# Remodelling an antibody interface with an ANTAR domain-containing protein

The starting design is an antibody Fv whose loops rest against a largely helical surface of an ANTAR domain-containing protein from Micromonosporaceae. All structures here are modelled, so every effect on binding is a prediction rather than a measurement.

Target sequence: MQTALRSRVLIEQAKGVLAERLKLDMAEAFTLLRGDARNHNRRLSDLAQAIVDGTEQIPPATVANPPR

Starting design: VH: QVQLPESGPRLVKPSETLSLTCSVSGESISISATFWTWIRQHPGKGLEWIGNINYLRNTQYSPSLKTRLTISIDTSKNQFYLRLNSATAADTAVYYCARDTIADPRIPGSVDGLDVWGQGTTVTVSS VL: DIVMTQSPLSLPVTPGEPASISCRSSQSLVLSPGINFLDWYLQKPGQSPQLLIYLASNRASGVPDRFSGSGSGTYFTLKISRVEAEDVGVYYCMQGAEYPFTFGQGTKVEIK

Folding the sequences together gives this model.
Amino acid sequence: MQTALRSRVLIEQAKGVLAERLKLDMAEAFTLLRGDARNHNRRLSDLAQAIVDGTEQIPPATVANPPR
Amino acid sequence: QVQLPESGPRLVKPSETLSLTCSVSGESISISATFWTWIRQHPGKGLEWIGNINYLRNTQYSPSLKTRLTISIDTSKNQFYLRLNSATAADTAVYYCARDTIADPRIPGSVDGLDVWGQGTTVTVSS
Amino acid sequence: DIVMTQSPLSLPVTPGEPASISCRSSQSLVLSPGINFLDWYLQKPGQSPQLLIYLASNRASGVPDRFSGSGSGTYFTLKISRVEAEDVGVYYCMQGAEYPFTFGQGTKVEIK
Repeated sequence: MQTALRSRVLIEQAKGVLAERLKLDMAEAFTLLRGDARNHNRRLSDLAQAIVDGTEQIPPATVANPPR
Repeated sequence: QVQLPESGPRLVKPSETLSLTCSVSGESISISATFWTWIRQHPGKGLEWIGNINYLRNTQYSPSLKTRLTISIDTSKNQFYLRLNSATAADTAVYYCARDTIADPRIPGSVDGLDVWGQGTTVTVSS
Repeated sequence: DIVMTQSPLSLPVTPGEPASISCRSSQSLVLSPGINFLDWYLQKPGQSPQLLIYLASNRASGVPDRFSGSGSGTYFTLKISRVEAEDVGVYYCMQGAEYPFTFGQGTKVEIK
């Protein structure tokens, strides 16, 4: 219970940081956060903590498949 | 355009290993925010997600197949693979590879989901 | 595992008329407020599946605007405002909220 609440708070805080820094809305910020966590096989709460602490960043968008 | 042709033997004997290759063309398999995915469809039935792998070799497997399943990737050949040990008749299906794109809202045209599929290859497990 | 249940399983349609397919999940597909990890796919006869709708309501590139997705939580709907002959095939919902990802049983849409 308390661990689940703590994890949710961290995730919401990380969303806020990303939304502000990257000029995204909260839904977009979550999509980005979850995507990065999946890509690196990270627990979402661990990545969220690192973003809130300022020890990690989600890198700038890269054009992996540029539109033709 | 991105294409994902599947290849491998169409007939596999029971107890042998089912092995398939997905060849990725039109883009590098070493793309961040993408999971290379295997999906199958039993005769006259719906779709079943099998598992995926990304370029960092992070894998996820369907629990029902996990003990027999290996998905691997060879970035130098731009290919990823399905290996299913101890095949039975229940493994007879059309097998698809697909690209699972993770949306990046900062990239115009980015979508989320299985946005490119191979044409499918039929594998029959029979004596 | 999240069970995805589609209704109806068979949907005969008349061209030009609307069609609606529902999908129900055994648990919520919301991982964050406003985001539902539910996709819709169409498998036309003899073809591979193709993505129609992602994140419950977004149309994939090239998908006509007669297709729309809606819903949240555990109940989702795909609507075709005016069915065309090319829309026949089997429609699948899929959840991408948690592994293993799971599909509904499919809804076969055909011209009556």

Numbering is sequential along each chain. Heavy-chain CDR-H1 and CDR-H2 hydrogen-bond to target Asn39, while CDR-H3 reaches across target Leu32 and heavy-chain Asp100 forms a salt bridge with target Arg38. Light-chain CDR-L1 covers target Phe30, and CDR-L3 engages target Arg34 and Arg38. Each variant is made from, and compared with, the best design so far, called the working design.

## 1. Heavy-chain Ala33Tyr and Asp104Ile

With heavy-chain Ala33Tyr and Asp104Ile, the binder is predicted to bind more strongly than the starting design. In CDR-H1, Tyr33 keeps alanine's backbone hydrogen bond to target Asn39, adds one to Asp36, and lies against Gly35 and Thr62. In CDR-H3, Ile104 meets target Thr62, whereas aspartate made little contact. Greater burial plausibly helps, although the pose also shifts. Both substitutions are carried forward.

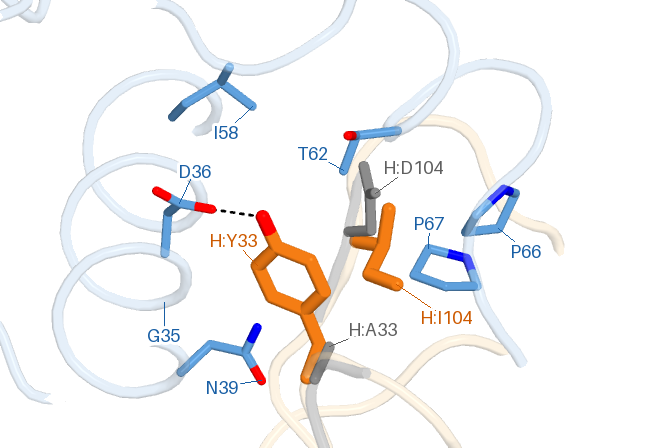
Heavy-chain Ala33Tyr and Asp104Ile near target Asp36, Asn39 and Thr62, with old side chains gray, new ones orange and target residues blue. These views use one predicted model apiece and draw its polar contacts as dashes; some don't hold up in repeat predictions, and the text doesn't count them.

## 2. Heavy-chain Arg99Gln and light-chain Leu31Ala

If heavy-chain Arg99Gln and light-chain Leu31Ala are introduced, the working design remains by far the better predicted binder. Leucine spans target Phe30 and Arg34, but alanine reaches only Phe30. Lost hydrophobic packing may be responsible, although heavy-chain position 99, without stable target contact in either form, could act indirectly.

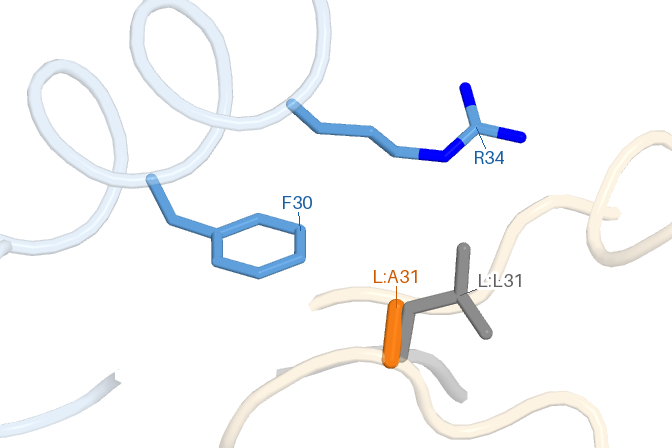
Light-chain Leu31Ala beside target Phe30 and Arg34.

## 3. Heavy-chain Asn58Glu and light-chain Gly96Trp

For predicted binding, heavy-chain Asn58Glu with light-chain Gly96Trp is very harmful. The asparagine lies against target Asn41, and the glycine backbone hydrogen-bonds to target Arg34. The variant cannot be placed reliably, so crowding by tryptophan is only a conjecture.

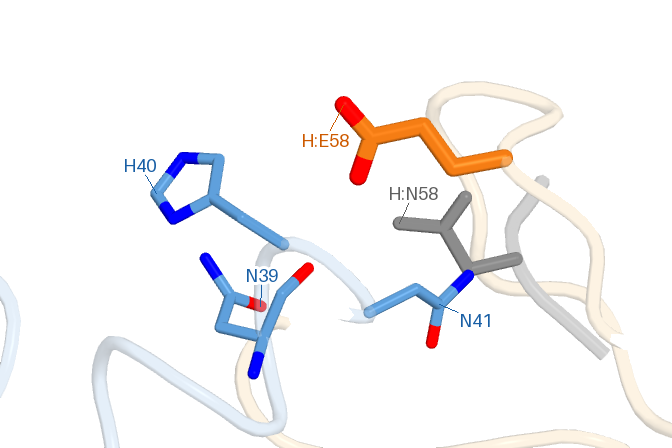
Heavy-chain Asn58Glu beside target Asn39, His40 and Asn41.

## 4. Heavy-chain Ala103Ile

Heavy-chain Ala103Ile renders the modelled binder stickier toward the target. Either residue only grazes target Thr31, but neighbouring heavy-chain Ile104 gains contact with target Val63, suggesting that the branched side chain adjusts CDR-H3. The substitution is retained.

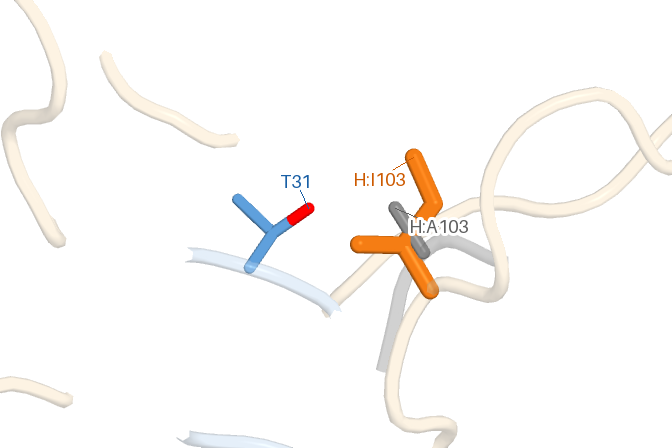
Heavy-chain Ala103Ile beside target Thr31.

## 5. Heavy-chain Ser32Asp and Phe35Tyr, light-chain Pro33Glu and Ala97Val

With heavy-chain Ser32Asp and Phe35Tyr and light-chain Pro33Glu and Ala97Val, predicted binding goes up. Heavy-chain Asp32 gains a hydrogen bond to target Asn39, and heavy-chain Tyr35 adds one to the target Arg38 backbone while preserving the ring's packing. Light-chain Glu33 turns a glancing contact with target Lys15 into a salt bridge, despite the nearby like charge of target Glu12. Light-chain Val97 keeps the backbone bond to target Arg34. The new polar pairings probably contribute, and all four substitutions are carried forward.

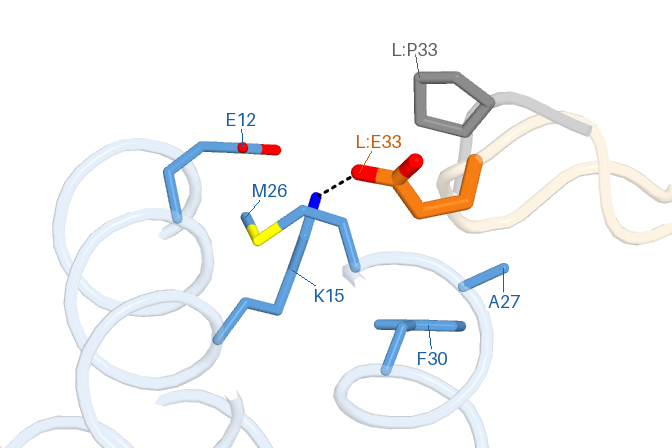
Light-chain Pro33Glu near target Glu12, Lys15, Met26 and Ala27.

## 6. Heavy-chain Tyr33Ile

With heavy-chain Tyr33Ile, the binder is predicted to bind far more weakly than the working design. No dependable pose emerges. Isoleucine presumably cannot replace the ring's broad contact with target Gly35, Asn39 and Thr62, and it has no hydroxyl to offer Asp36.

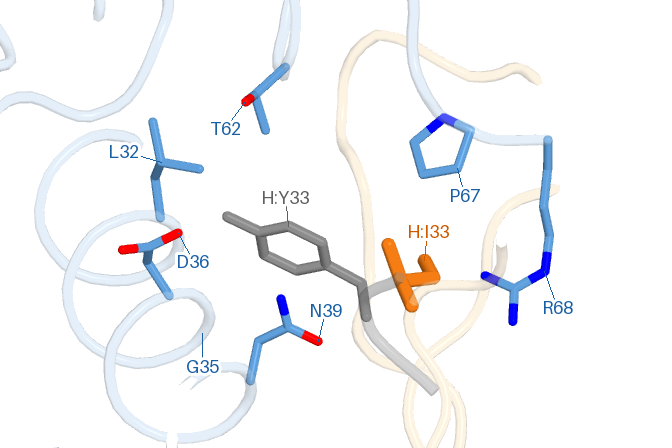
Heavy-chain Tyr33Ile, laid onto the earlier pose, near target Gly35, Asp36 and Asn39.

## 7. Heavy-chain Asn58Ile and Ile104Leu, light-chain Ile35Ser and Tyr99Pro

If heavy-chain Asn58Ile and Ile104Leu accompany light-chain Ile35Ser and Tyr99Pro, the working design remains the better predicted binder. Heavy-chain Ile58 forfeits a hydrogen bond to the target Asn39 backbone, and light-chain Pro99 loses one to target Arg38. Heavy-chain Leu104 keeps target Thr62 but releases Val63 and Pro67. Light-chain Ser35 moves from target Ala27 to Phe30, and the salt bridge to target Lys15 disappears. Any of these losses could contribute.

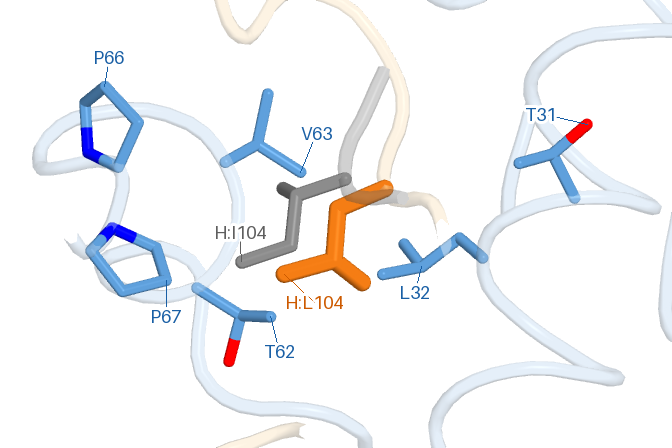
Heavy-chain Ile104Leu near target Thr62, Val63 and Pro67.

## 8. Heavy-chain Asp32Ile, Asn58Gln, Pro105Met and Arg106Lys

For predicted binding, combining heavy-chain Asp32Ile, Asn58Gln, Pro105Met and Arg106Lys is severely damaging. The replaced residues supply hydrogen bonds to target Asn39, packing against Leu32 and a salt bridge with Glu28. Without a trustworthy pose, the cause remains unresolved.

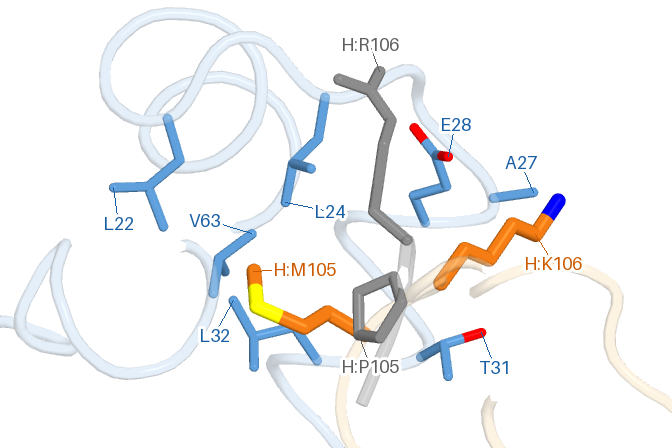
Heavy-chain Pro105Met and Arg106Lys, laid onto the earlier pose, near target Leu24, Glu28 and Leu32.

## 9. Heavy-chain Ile107Val and light-chain Phe37Val

Heavy-chain Ile107Val and light-chain Phe37Val leave the modelled binder about as sticky as before. The former loosens contact with target Val63 and Pro66; the latter gives up target Phe30 but keeps Arg34. Light-chain Ile35 now meets that phenylalanine, perhaps compensating. CDR-L3 also loses hydrogen bonds to target Arg34 and Arg38 without evident cost. Neither substitution is retained.

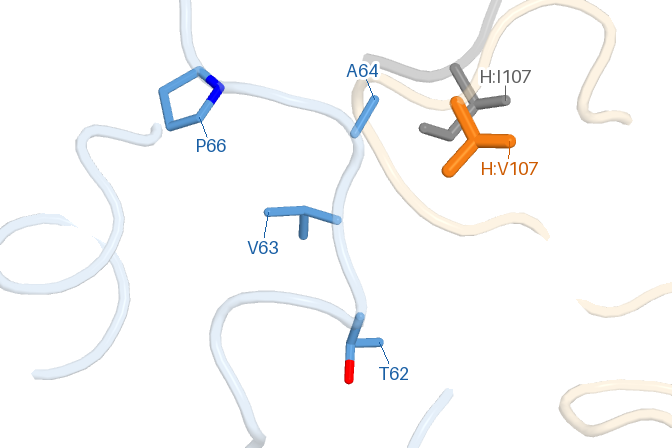
Heavy-chain Ile107Val near target Val63 and Pro66.

## 10. Heavy-chain Tyr33Gly and Tyr35Arg

With heavy-chain Tyr33Gly and Tyr35Arg, predicted binding falls sharply. Glycine vacates the surface around target Gly35 and Asp36, while arginine abandons target Arg38 for hydrogen bonds to Asn39 and Asn41. These apparently cannot repay the lost aromatic packing.

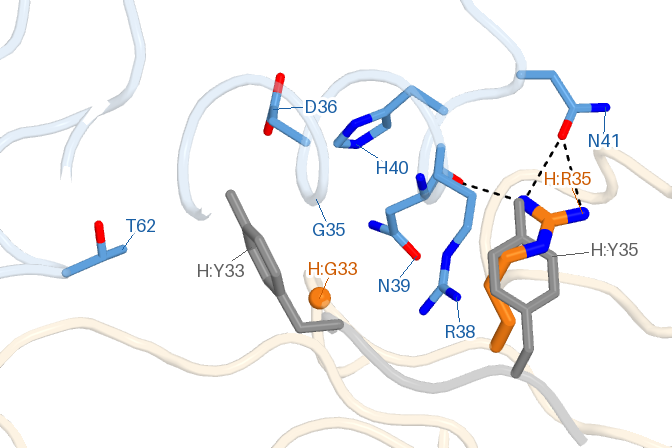
Heavy-chain Tyr33Gly and Tyr35Arg near target Asp36, Arg38, Asn39 and Asn41.

## 11. Heavy-chain Tyr33Ser and Asn58His, light-chain Leu31Ile and Ser32Lys

With heavy-chain Tyr33Ser and Asn58His and light-chain Leu31Ile and Ser32Lys, the binder is expected to bind much more weakly than the working design. Its placement is uncertain. Plausible liabilities are the missing tyrosine ring and a positive lysine where light-chain Ser32 had hydrogen-bonded to target Lys15.

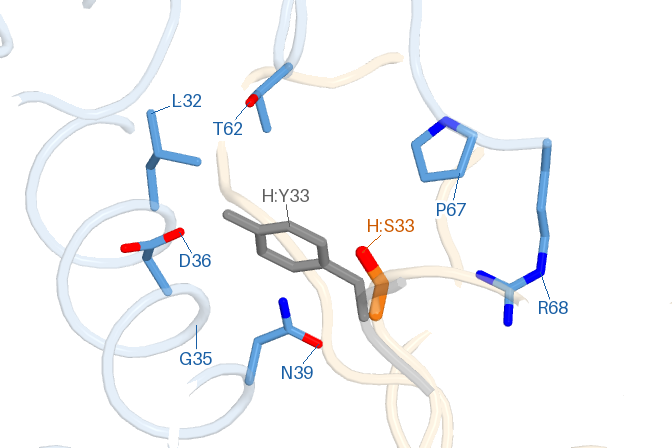
Heavy-chain Tyr33Ser, laid onto the earlier pose, near target Gly35, Asp36 and Asn39.

## 12. Light-chain Phe37Leu

If light-chain Phe37Leu is introduced, the working design is roughly matched in predicted binding. Leucine keeps target Arg34 but loses Phe30, which light-chain Ile35 again picks up. The ring therefore seems dispensable, but the substitution is not adopted.

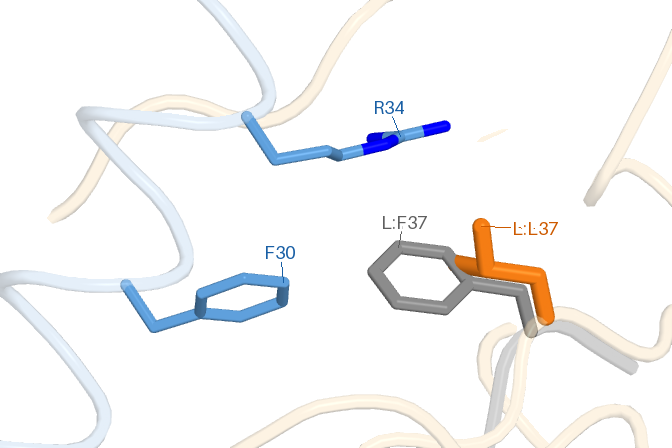
Light-chain Phe37Leu beside target Phe30 and Arg34.

## 13. Heavy-chain Leu56Gln and Pro105Leu

For predicted binding, heavy-chain Leu56Gln with Pro105Leu is beneficial. Position 56 in CDR-H2 stays peripheral, whereas position 105 leaves target Glu28 and Leu32 for the nonpolar Val63 and Pro66. Heavy-chain Arg106 loses its salt bridge to target Glu28, but the heavy-chain Ile104 backbone now hydrogen-bonds to target Thr31 and Leu32. Removing proline may let CDR-H3 settle differently, although neither substitution is tested alone. Both are carried forward.

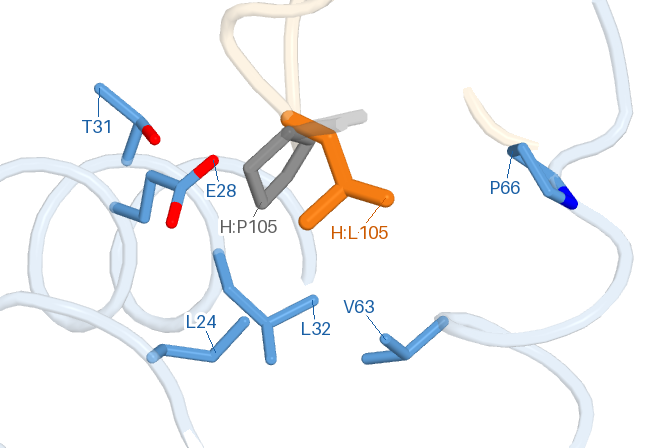
Heavy-chain Pro105Leu near target Glu28, Leu32, Val63 and Pro66.

## 14. Heavy-chain Arg99Trp, Ile103Leu, Ile104Val and Leu105Ala

Heavy-chain Arg99Trp, Ile103Leu, Ile104Val and Leu105Ala render the modelled binder far less sticky. Tryptophan removes a like charge beside target Arg68, yet heavy-chain Glu27 loses its salt bridge there. In the same loop, Leu103 withdraws from target Thr31, Val104 lacks the backbone hydrogen bonds, and Ala105 offers target Val63 and Pro66 a smaller surface. CDR-H3 probably fits less closely overall.

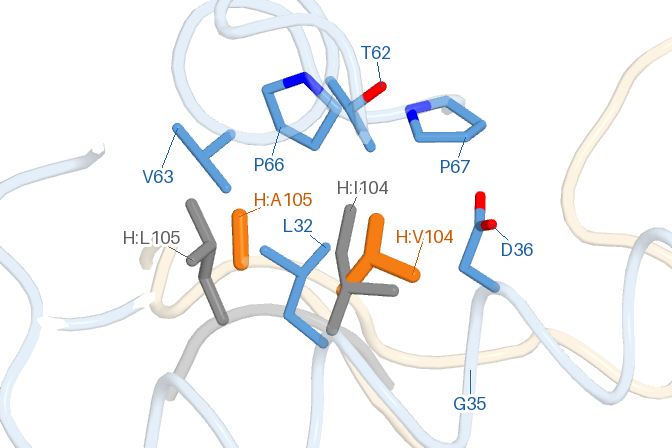
Heavy-chain Ile104Val and Leu105Ala near target Leu32, Val63 and Pro66.

## 15. Heavy-chain Asn54Thr and light-chain Phe37Tyr

With heavy-chain Asn54Thr and light-chain Phe37Tyr, computed binding drops steeply. Threonine loses asparagine's hydrogen bond to the target Asn39 backbone, while tyrosine preserves contact with target Phe30 and Arg34. The salt bridge to target Arg68 also disappears, but other hydrogen bonds form, so the contacts explain the drop only partly.

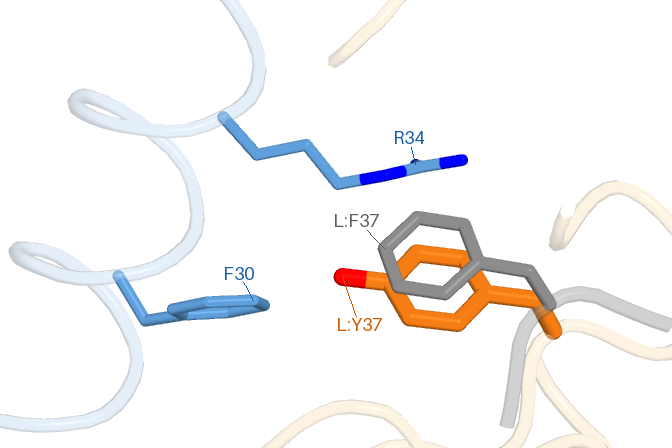
Light-chain Phe37Tyr beside target Phe30 and Arg34.

## 16. Heavy-chain Tyr35Thr and light-chain Tyr99Phe

With heavy-chain Tyr35Thr and light-chain Tyr99Phe, the binder is predicted to bind more weakly than the working design. Both tyrosines hydrogen-bond to target Arg38, which their replacements merely brush. Threonine probably lacks the reach, and phenylalanine lacks the hydroxyl.

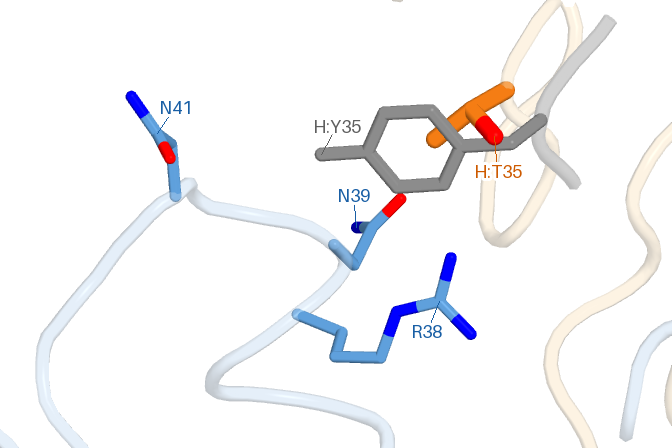
Heavy-chain Tyr35Thr near target Arg38, Asn39 and Asn41.

## The resulting design and the target's preferences

The best design overall is variant 13, predicted to bind far better than the start. It carries heavy-chain Ser32Asp, Ala33Tyr, Phe35Tyr, Leu56Gln, Ala103Ile, Asp104Ile and Pro105Leu, with light-chain Pro33Glu and Ala97Val.

Final design: VH: QVQLPESGPRLVKPSETLSLTCSVSGESISIDYTYWTWIRQHPGKGLEWIGNINYQRNTQYSPSLKTRLTISIDTSKNQFYLRLNSATAADTAVYYCARDTIIILRIPGSVDGLDVWGQGTTVTVSS VL: DIVMTQSPLSLPVTPGEPASISCRSSQSLVLSEGINFLDWYLQKPGQSPQLLIYLASNRASGVPDRFSGSGSGTYFTLKISRVEAEDVGVYYCMQGVEYPFTFGQGTKVEIK

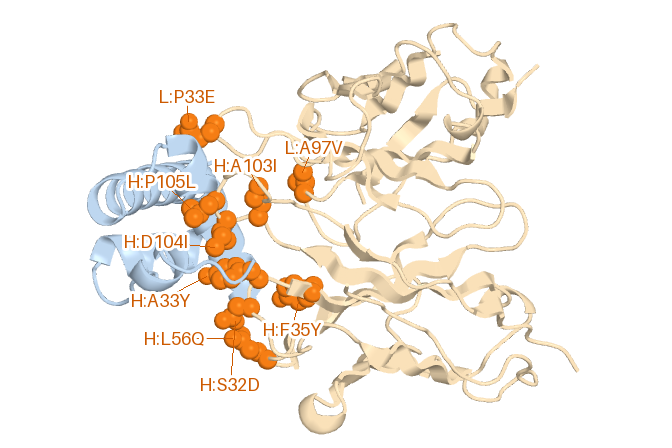
The final complex, with the target pale blue, the binder pale orange and side chains that differ from the start as orange spheres.

The predictions favor aromatic, hydrogen-bonding side chains against target Gly35 to Asn39. Heavy-chain Tyr33 has the clearest support, with heavy-chain Tyr35 and Asp100 holding target Arg38, and polar heavy-chain Asp32 and Asn54 meeting target Asn39. In CDR-H3 they favor substantial aliphatic residues: isoleucine at 103 and, on evidence from combined substitutions, isoleucine at 104 and leucine at 105. On the light chain, they favor Leu31 against target Phe30 and Arg34, and Ser32 and Glu33 facing target Lys15, while light-chain position 37 tolerates leucine.

The predictions argue most directly against replacing heavy-chain Tyr33. Less certainly, because the changes come in groups, they discourage removing the ring at heavy-chain position 35, replacing heavy-chain Asn54 or Asn58, shortening light-chain Leu31, or adding bulk at light-chain Gly96.